# Stepwise replacements in a nanobody against a DUF1840 protein

The target is a DUF1840 domain-containing protein from Roseateles, possibly a single domain of it: MLYCFKSKAAADVIMMADSAEAVLRLMGRDPSPQGILVSAELAGYIQKLEAGVADDEAQFQRAVDEAVAAGQPAPRRQGVTLRQRAWPLRDLMQRSLKEGADVVWGV

The starting nanobody, numbered sequentially like the target, is: QVQLQESGGGLVQAGGSLRLSCAASGSITSNTAFGWYRQAPGKEREQVAGIIGDSRTDYADSVKGRFTISRDNDTVYLQMNSLKPEDTAVYYCAAYLLTRNGYVIIGTYWGQGTQVTVSS

All structures and effects described here come from computational prediction rather than measurement, and real binding may differ.

1. Is V104T predicted to be deleterious to binding of the target? No; it is highly advantageous. In the binder's CDR3, Val104 brushes the target's Ala11, Asp12 and Val13. Thr104 brushes only Ala11 and Asp12, while its neighbor Tyr103 gains contact with Val13. Threonine is similar in shape to valine but carries a hydroxyl, which may suit a spot beside an aspartate. This variant becomes the template, the best design so far and the basis for further replacements.

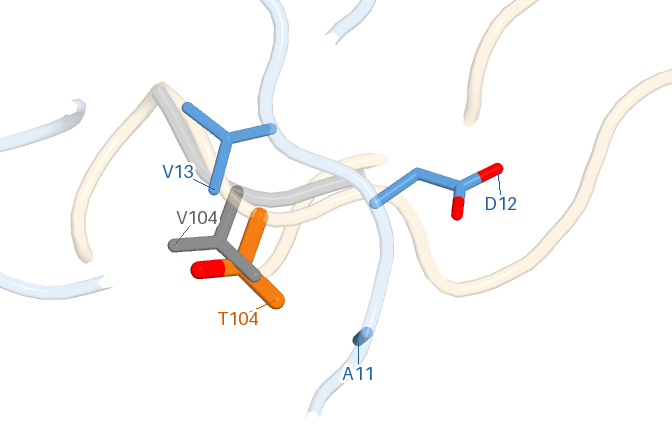
V104T, with the old side chain in gray, the new one in orange, and the target's Ala11, Asp12 and Val13 in blue. Dashes in these pictures mark polar contacts in a single prediction; the description keeps to bonds found in a majority of the models.

2. Does the T99R/T104V variant still hold onto the target as well as before? No, it is predicted to hold on less well. CDR3 position 99 makes no lasting contact as threonine or arginine. Restoring Val104 again costs the binder's Tyr103 its contact with the target's Val13, so this reversal is the likelier cause, though Arg99 may contribute.

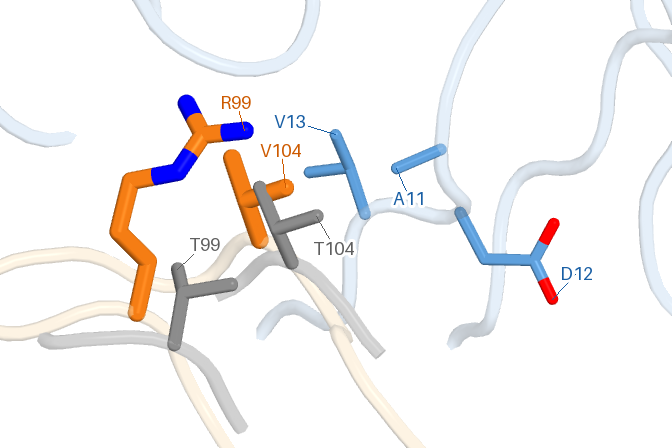
T99R/T104V, shown with the target's Ala11, Asp12 and Val13.

3. Does the Y96R variant represent an improvement in predicted binding? No, a large regression. Tyr96 in CDR3 rests against the target's Ile14, whereas Arg96 finds no stable partner and the nanobody docks differently. A flexible, charged side chain is probably a poor substitute for an aromatic ring on this hydrophobic residue.

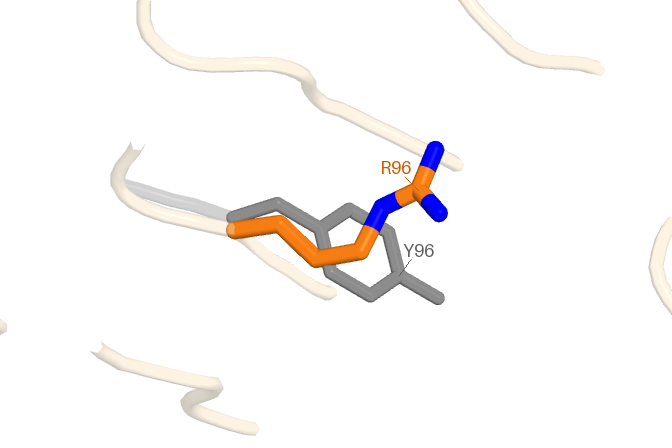
Y96R, with the old binder laid onto the new pose and no target residue near enough to draw.

4. What is the verdict on D58L/Y103N? Severely detrimental to predicted binding, with no reliable placement of the nanobody. In the template, Asp58 of CDR2 touches the target's Met1 and hydrogen-bonds to the backbone of Ala17. The binder's Tyr103 lies against the target's Val13, Trp87 and Pro88, hydrogen-bonds to Trp87, and pairs its backbone with that of Ile14. Leucine's side chain cannot hydrogen-bond and asparagine lacks the ring, so either replacement could be responsible.

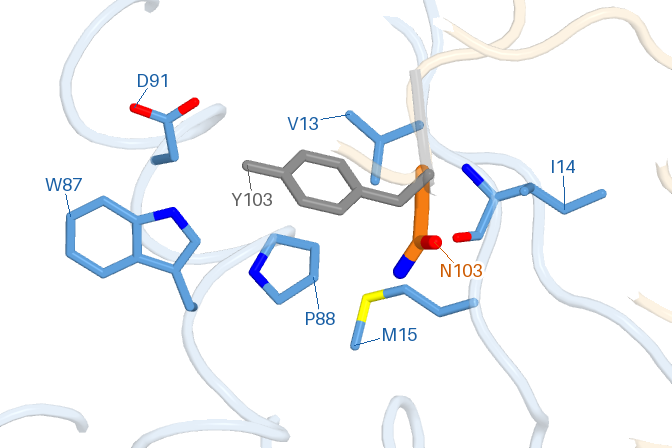
Y103N laid onto the earlier pose, with target residues including Val13, Ile14, Trp87 and Pro88.

5. Is the Y59L/L98R variant predicted to be a stronger binder than the template? No, much weaker, and it has no well-defined position on the target. Tyr59 in CDR2 makes a backbone hydrogen bond with the target's Met1, which leucine could in principle keep. Leu98 in CDR3 covers the target's Ile14, so placing a charge there is a plausible cause, although the two replacements are not tested separately.

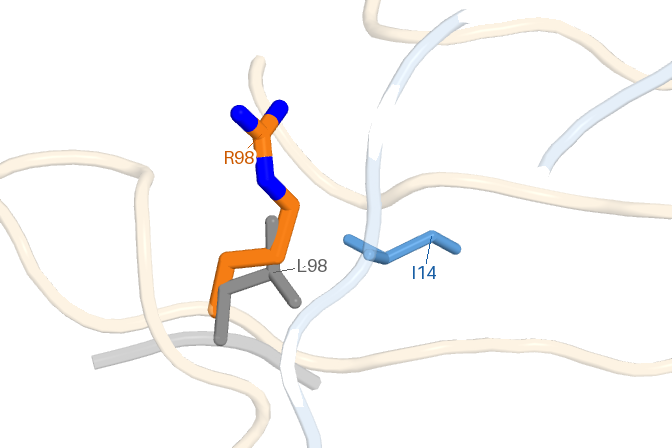
L98R beside the target's Ile14.

6. Is G50D/Y103R expected to be deleterious to binding? Yes, severely, and no dependable complex emerges. Gly50 in CDR2 just reaches the target's Leu2, so aspartate adds bulk and charge beside a hydrophobic side chain. Arg103 puts another charge where the binder's tyrosine meets the target's Val13, Trp87 and Pro88. Both may be mismatches.

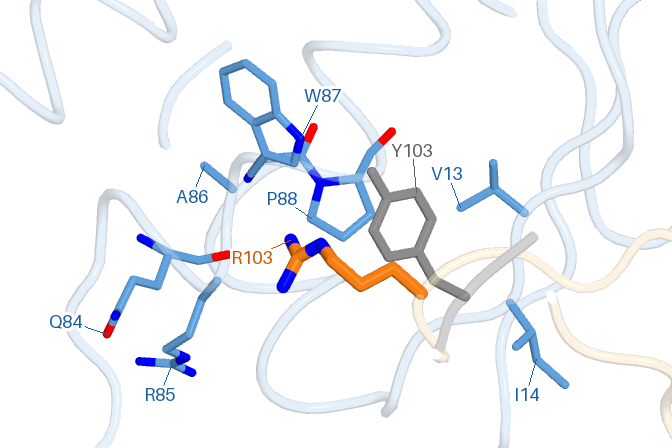
Y103R laid onto the earlier pose, with target residues including Val13, Ile14, Trp87 and Pro88.

7. Does the Y103I variant keep its grip on the target? No, its predicted hold is far poorer, and its docking becomes uncertain. This step isolates binder position 103. Isoleucine is hydrophobic, but it has neither tyrosine's flat ring to lay against the target's Trp87 and Pro88 nor a hydroxyl for hydrogen bonding. Hydrophobicity alone appears insufficient here.

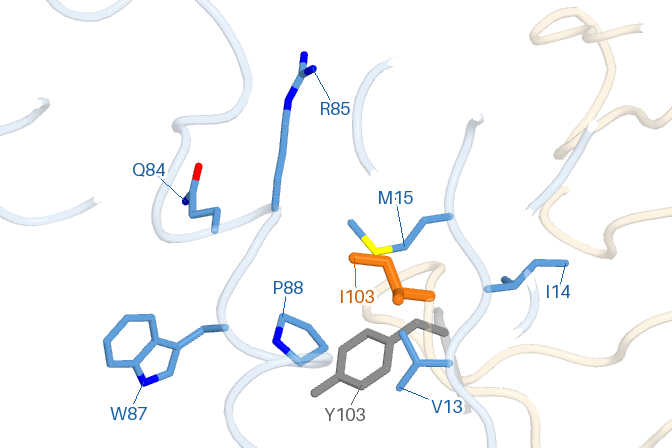
Y103I, with target residues including Val13, Ile14, Trp87 and Pro88.

8. Does Y103F/T104K improve predicted binding to the target? No, it is a major setback. Phe103 keeps the backbone bond to the target's Ile14 and the contact with Pro88, but loses Val13 and Trp87, including the hydrogen bond. Lys104 trades threonine's light contacts for a salt bridge with the target's Asp91, yet also approaches the positively charged Arg95. The missing hydroxyl, charge repulsion or both may outweigh the new bridge.

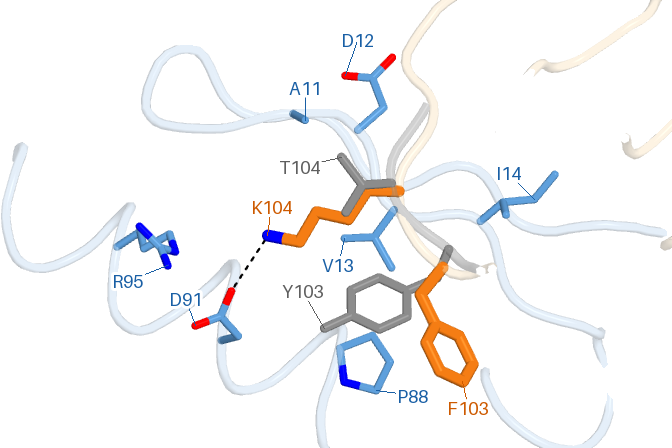
Y103F/T104K, with target residues including Ile14, Pro88, Asp91 and Arg95.

9. How does N101D/I106T fare? It is predicted to be beneficial. Neither CDR3 position touches the target consistently before or after replacement, so the contacts do not explain the gain, and neither replacement can be credited alone. Both are carried into the new template.

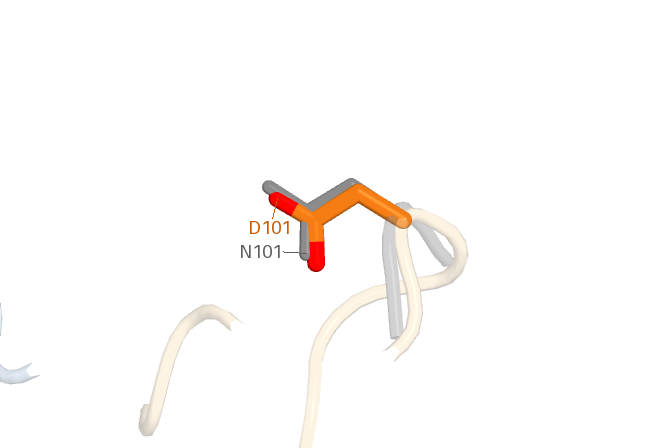
N101D, with no target residue near enough to draw.

10. Is the T57M/G102L variant a stronger binder than the template? No, the two are predicted to be about equivalent. Position 57 in CDR2 only grazes the target's Met16, and position 102 in CDR3 only grazes Ile14, even with the larger side chains. The binder's Asp58 gains contact with the target's Ala17, but the extra hydrophobic bulk seems to add little at these peripheral sites. The template stays unchanged.

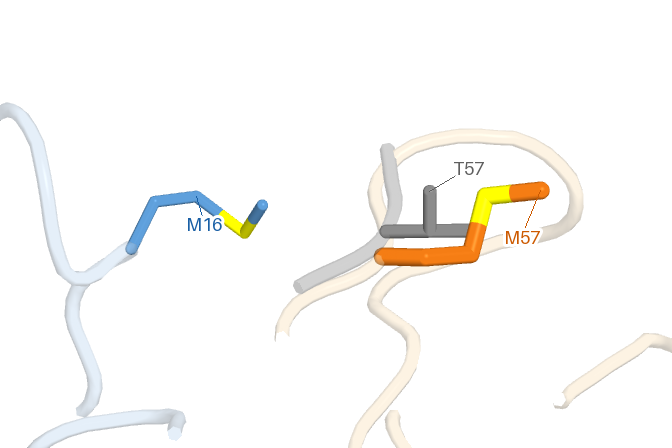
T57M beside the target's Met16.

11. Is I52Y/R56L deleterious to predicted binding? Yes, strongly, leaving no trustworthy arrangement of the two proteins. In CDR2, Ile52 nestles against the target's Leu2 and Met16, and Arg56 also lies along Met16. Tyrosine may be too bulky for the first site, or leucine may lack the reach needed at the second.

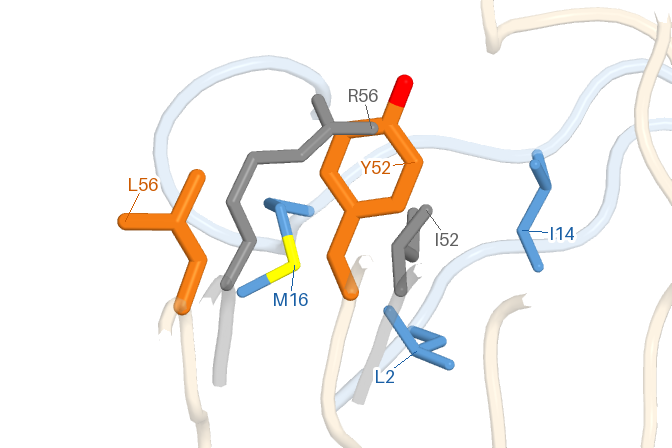
I52Y/R56L, shown with the target's Leu2, Ile14 and Met16.

12. Does the F34Y/Y103V variant hold onto the target as well as the template does? No, it is expected to hold on less well. CDR1 position 34 skims the target's Leu2 with either ring. Val103 retains the backbone bond to the target's Ile14 and contact with Pro88, but gives up Val13 and Trp87, which probably explains the decline. The binder's Asp58 gains contact with the target's Ala17. Why this variant fares less badly than Y103I is unclear from the contacts.

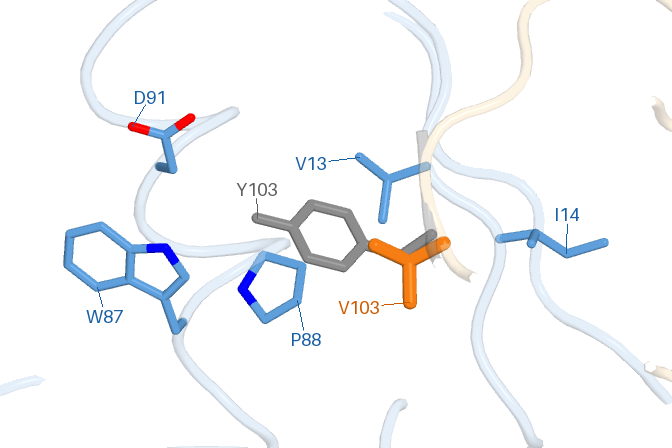
Y103V, with the target's Val13, Ile14, Trp87, Pro88 and Asp91.

13. Does the I105V/T106R variant represent an improvement in binding? Yes, a predicted improvement. Like the isoleucine before it, Val105 in CDR3 forms a backbone hydrogen bond with the target's Asp12 and sits against Asp12 and Ile14. Position 106 still has no regular partner, but the binder's Ile52 now reaches the target's Ile14. The smaller valine may allow a closer fit, though a contribution from Arg106 cannot be excluded. This variant becomes the template.

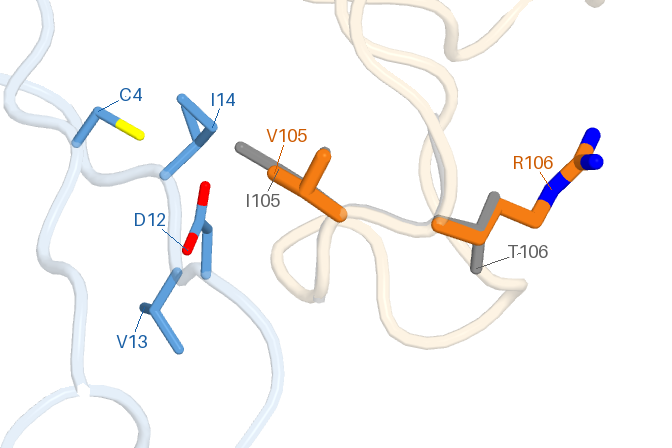
I105V/T106R, with the target's Cys4, Asp12, Val13 and Ile14.

14. What is the verdict on Y96E/Y103V? Highly detrimental in the prediction, which yields no credible binding position. Glu96 replaces the ring that covers the target's Ile14 with a negative charge, and Val103 removes the ring beside the target's Trp87. Since a variant with Val103 still docks in step 12, Glu96 probably adds to the damage.

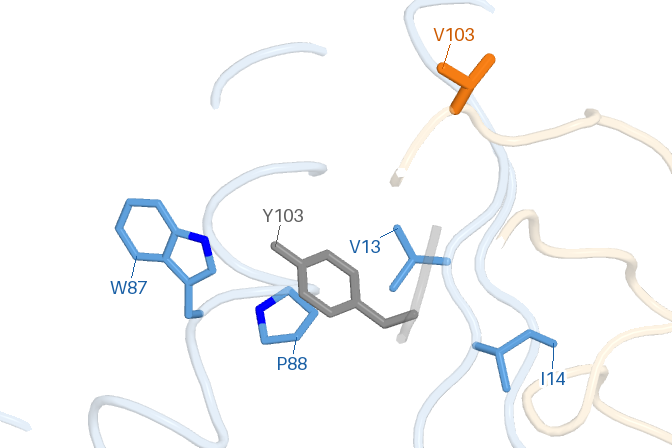
Y103V laid onto the earlier pose, with the target's Val13, Ile14, Trp87 and Pro88.

15. Is D58P/Y103H predicted to bind more strongly than the template? No, far more weakly. Pro58 still touches the target's Met1 but loses both the contact and the hydrogen bond with Ala17. His103 keeps the target's Pro88 and the backbone pairing with Ile14, even adding a hydrogen bond to that backbone, but loses Val13 and Trp87. The binder's Ile52 also parts from Ile14, and its Tyr59 loses the backbone bond to Met1. Both CDR2 and CDR3 thus appear to loosen.

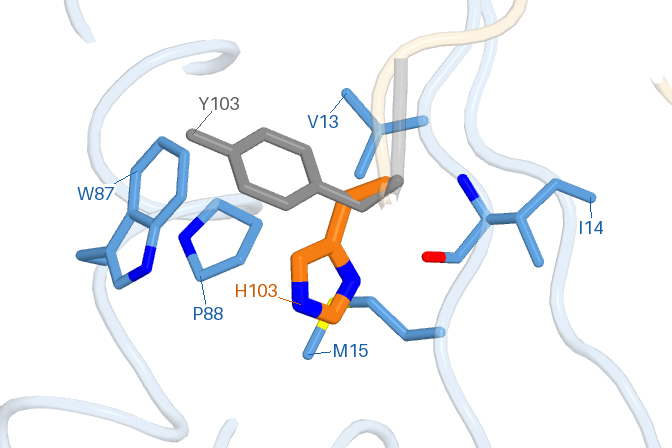
Y103H, with the target's Val13, Ile14, Met15, Trp87 and Pro88.

16. Is F34S/Y96H expected to be deleterious to binding? Yes, very much so. Ser34 loses phenylalanine's light touch on the target's Leu2, and His96 meets Leu2 instead of Ile14. The binder's Arg56 gains a salt bridge with the target's Asp18, but its Ile52 loses Ile14 and its Asp58 no longer hydrogen-bonds to Ala17. The smaller, more polar side chains seem to let the interface shift, at a cost the salt bridge does not repay.

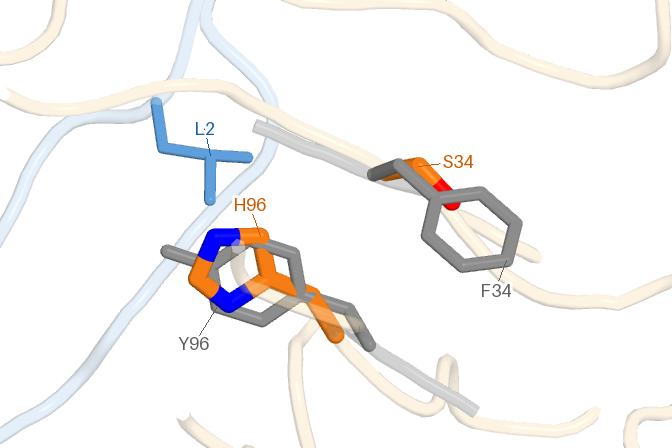
Y96H/F34S beside the target's Leu2, with the old binder laid onto the new pose.

17. Does the G50R/Y103V variant still hold onto the target as well as before? No, it is predicted to hold on far less well, with no convincing docking. Val103 again removes the tyrosine that meets the target's Val13 and Trp87, while Arg50 puts a long, charged side chain beside Leu2. Variants with either charge at binder position 50 fare badly, which hints at limited room, but both also lack Tyr103.

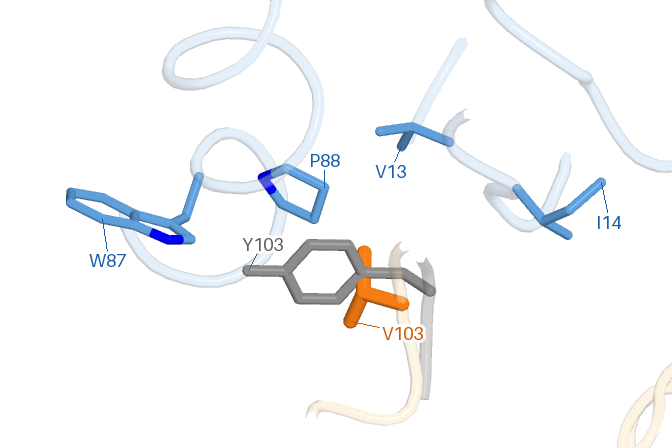
Y103V laid onto the earlier pose, with the target's Val13, Ile14, Trp87 and Pro88.

18. Does Y103N/V105L represent an improvement in predicted binding? No, a steep regression, and the nanobody's placement is unresolved. Asn103 lacks the ring that spans the target's Val13, Trp87 and Pro88. Leu105 branches farther from the backbone than valine or isoleucine and may fit less well against the target's Asp12 and Ile14, but losing Tyr103 could be enough by itself.

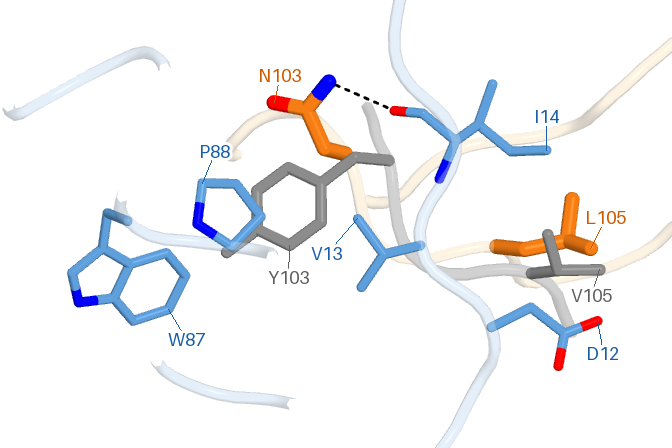
Y103N/V105L, with the target's Asp12, Val13, Ile14, Trp87 and Pro88.

The best design overall is the template from step 13, which differs from the start by N101D/V104T/I105V/I106R. It is predicted to bind far better than the starting nanobody, with a confidently modelled interface. Its sequence is: QVQLQESGGGLVQAGGSLRLSCAASGSITSNTAFGWYRQAPGKEREQVAGIIGDSRTDYADSVKGRFTISRDNDTVYLQMNSLKPEDTAVYYCAAYLLTRDGYTVRGTYWGQGTQVTVSS

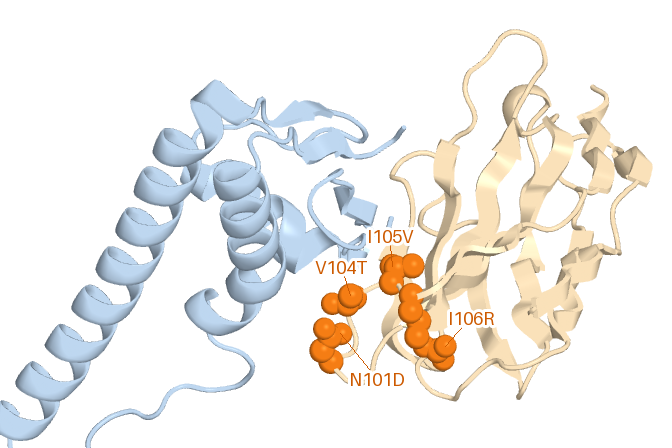
The final complex, with the target in pale blue, the binder in pale orange and the side chains that differ from the start as orange spheres.

For this target, the predictions favor a CDR3 that forms backbone hydrogen bonds from positions 103 and 105 to the target's Ile14 and Asp12. Position 103 calls for tyrosine, which also engages the target's Val13, Trp87 and Pro88; every variant without it fares worse. Threonine is preferred to valine at 104. Hydrophobic side chains should surround the target's Ile14, as the binder's Ile52, Tyr96 and Val105 do. Asp101 and Arg106 belong to favored pairs of replacements but have no evident contact role.

Around the target's Met1, Leu2, Met16 and Ala17, the predictions favor keeping framework Gln47 and CDR2 Asp58 as polar side chains that hydrogen-bond to the target's backbone. Ile52 and Arg56 cover the target's Met16, and Tyr59 pairs its backbone with Met1.

The clearest things to avoid are losing Tyr103 and putting a charge at binder position 96. Charges at 50 or 98, lysine at 104 and replacements of Ile52, Arg56 or Asp58 are also suspect, though each is seen only alongside another change. A new salt bridge is not predicted to rescue a design that gives up its established contacts.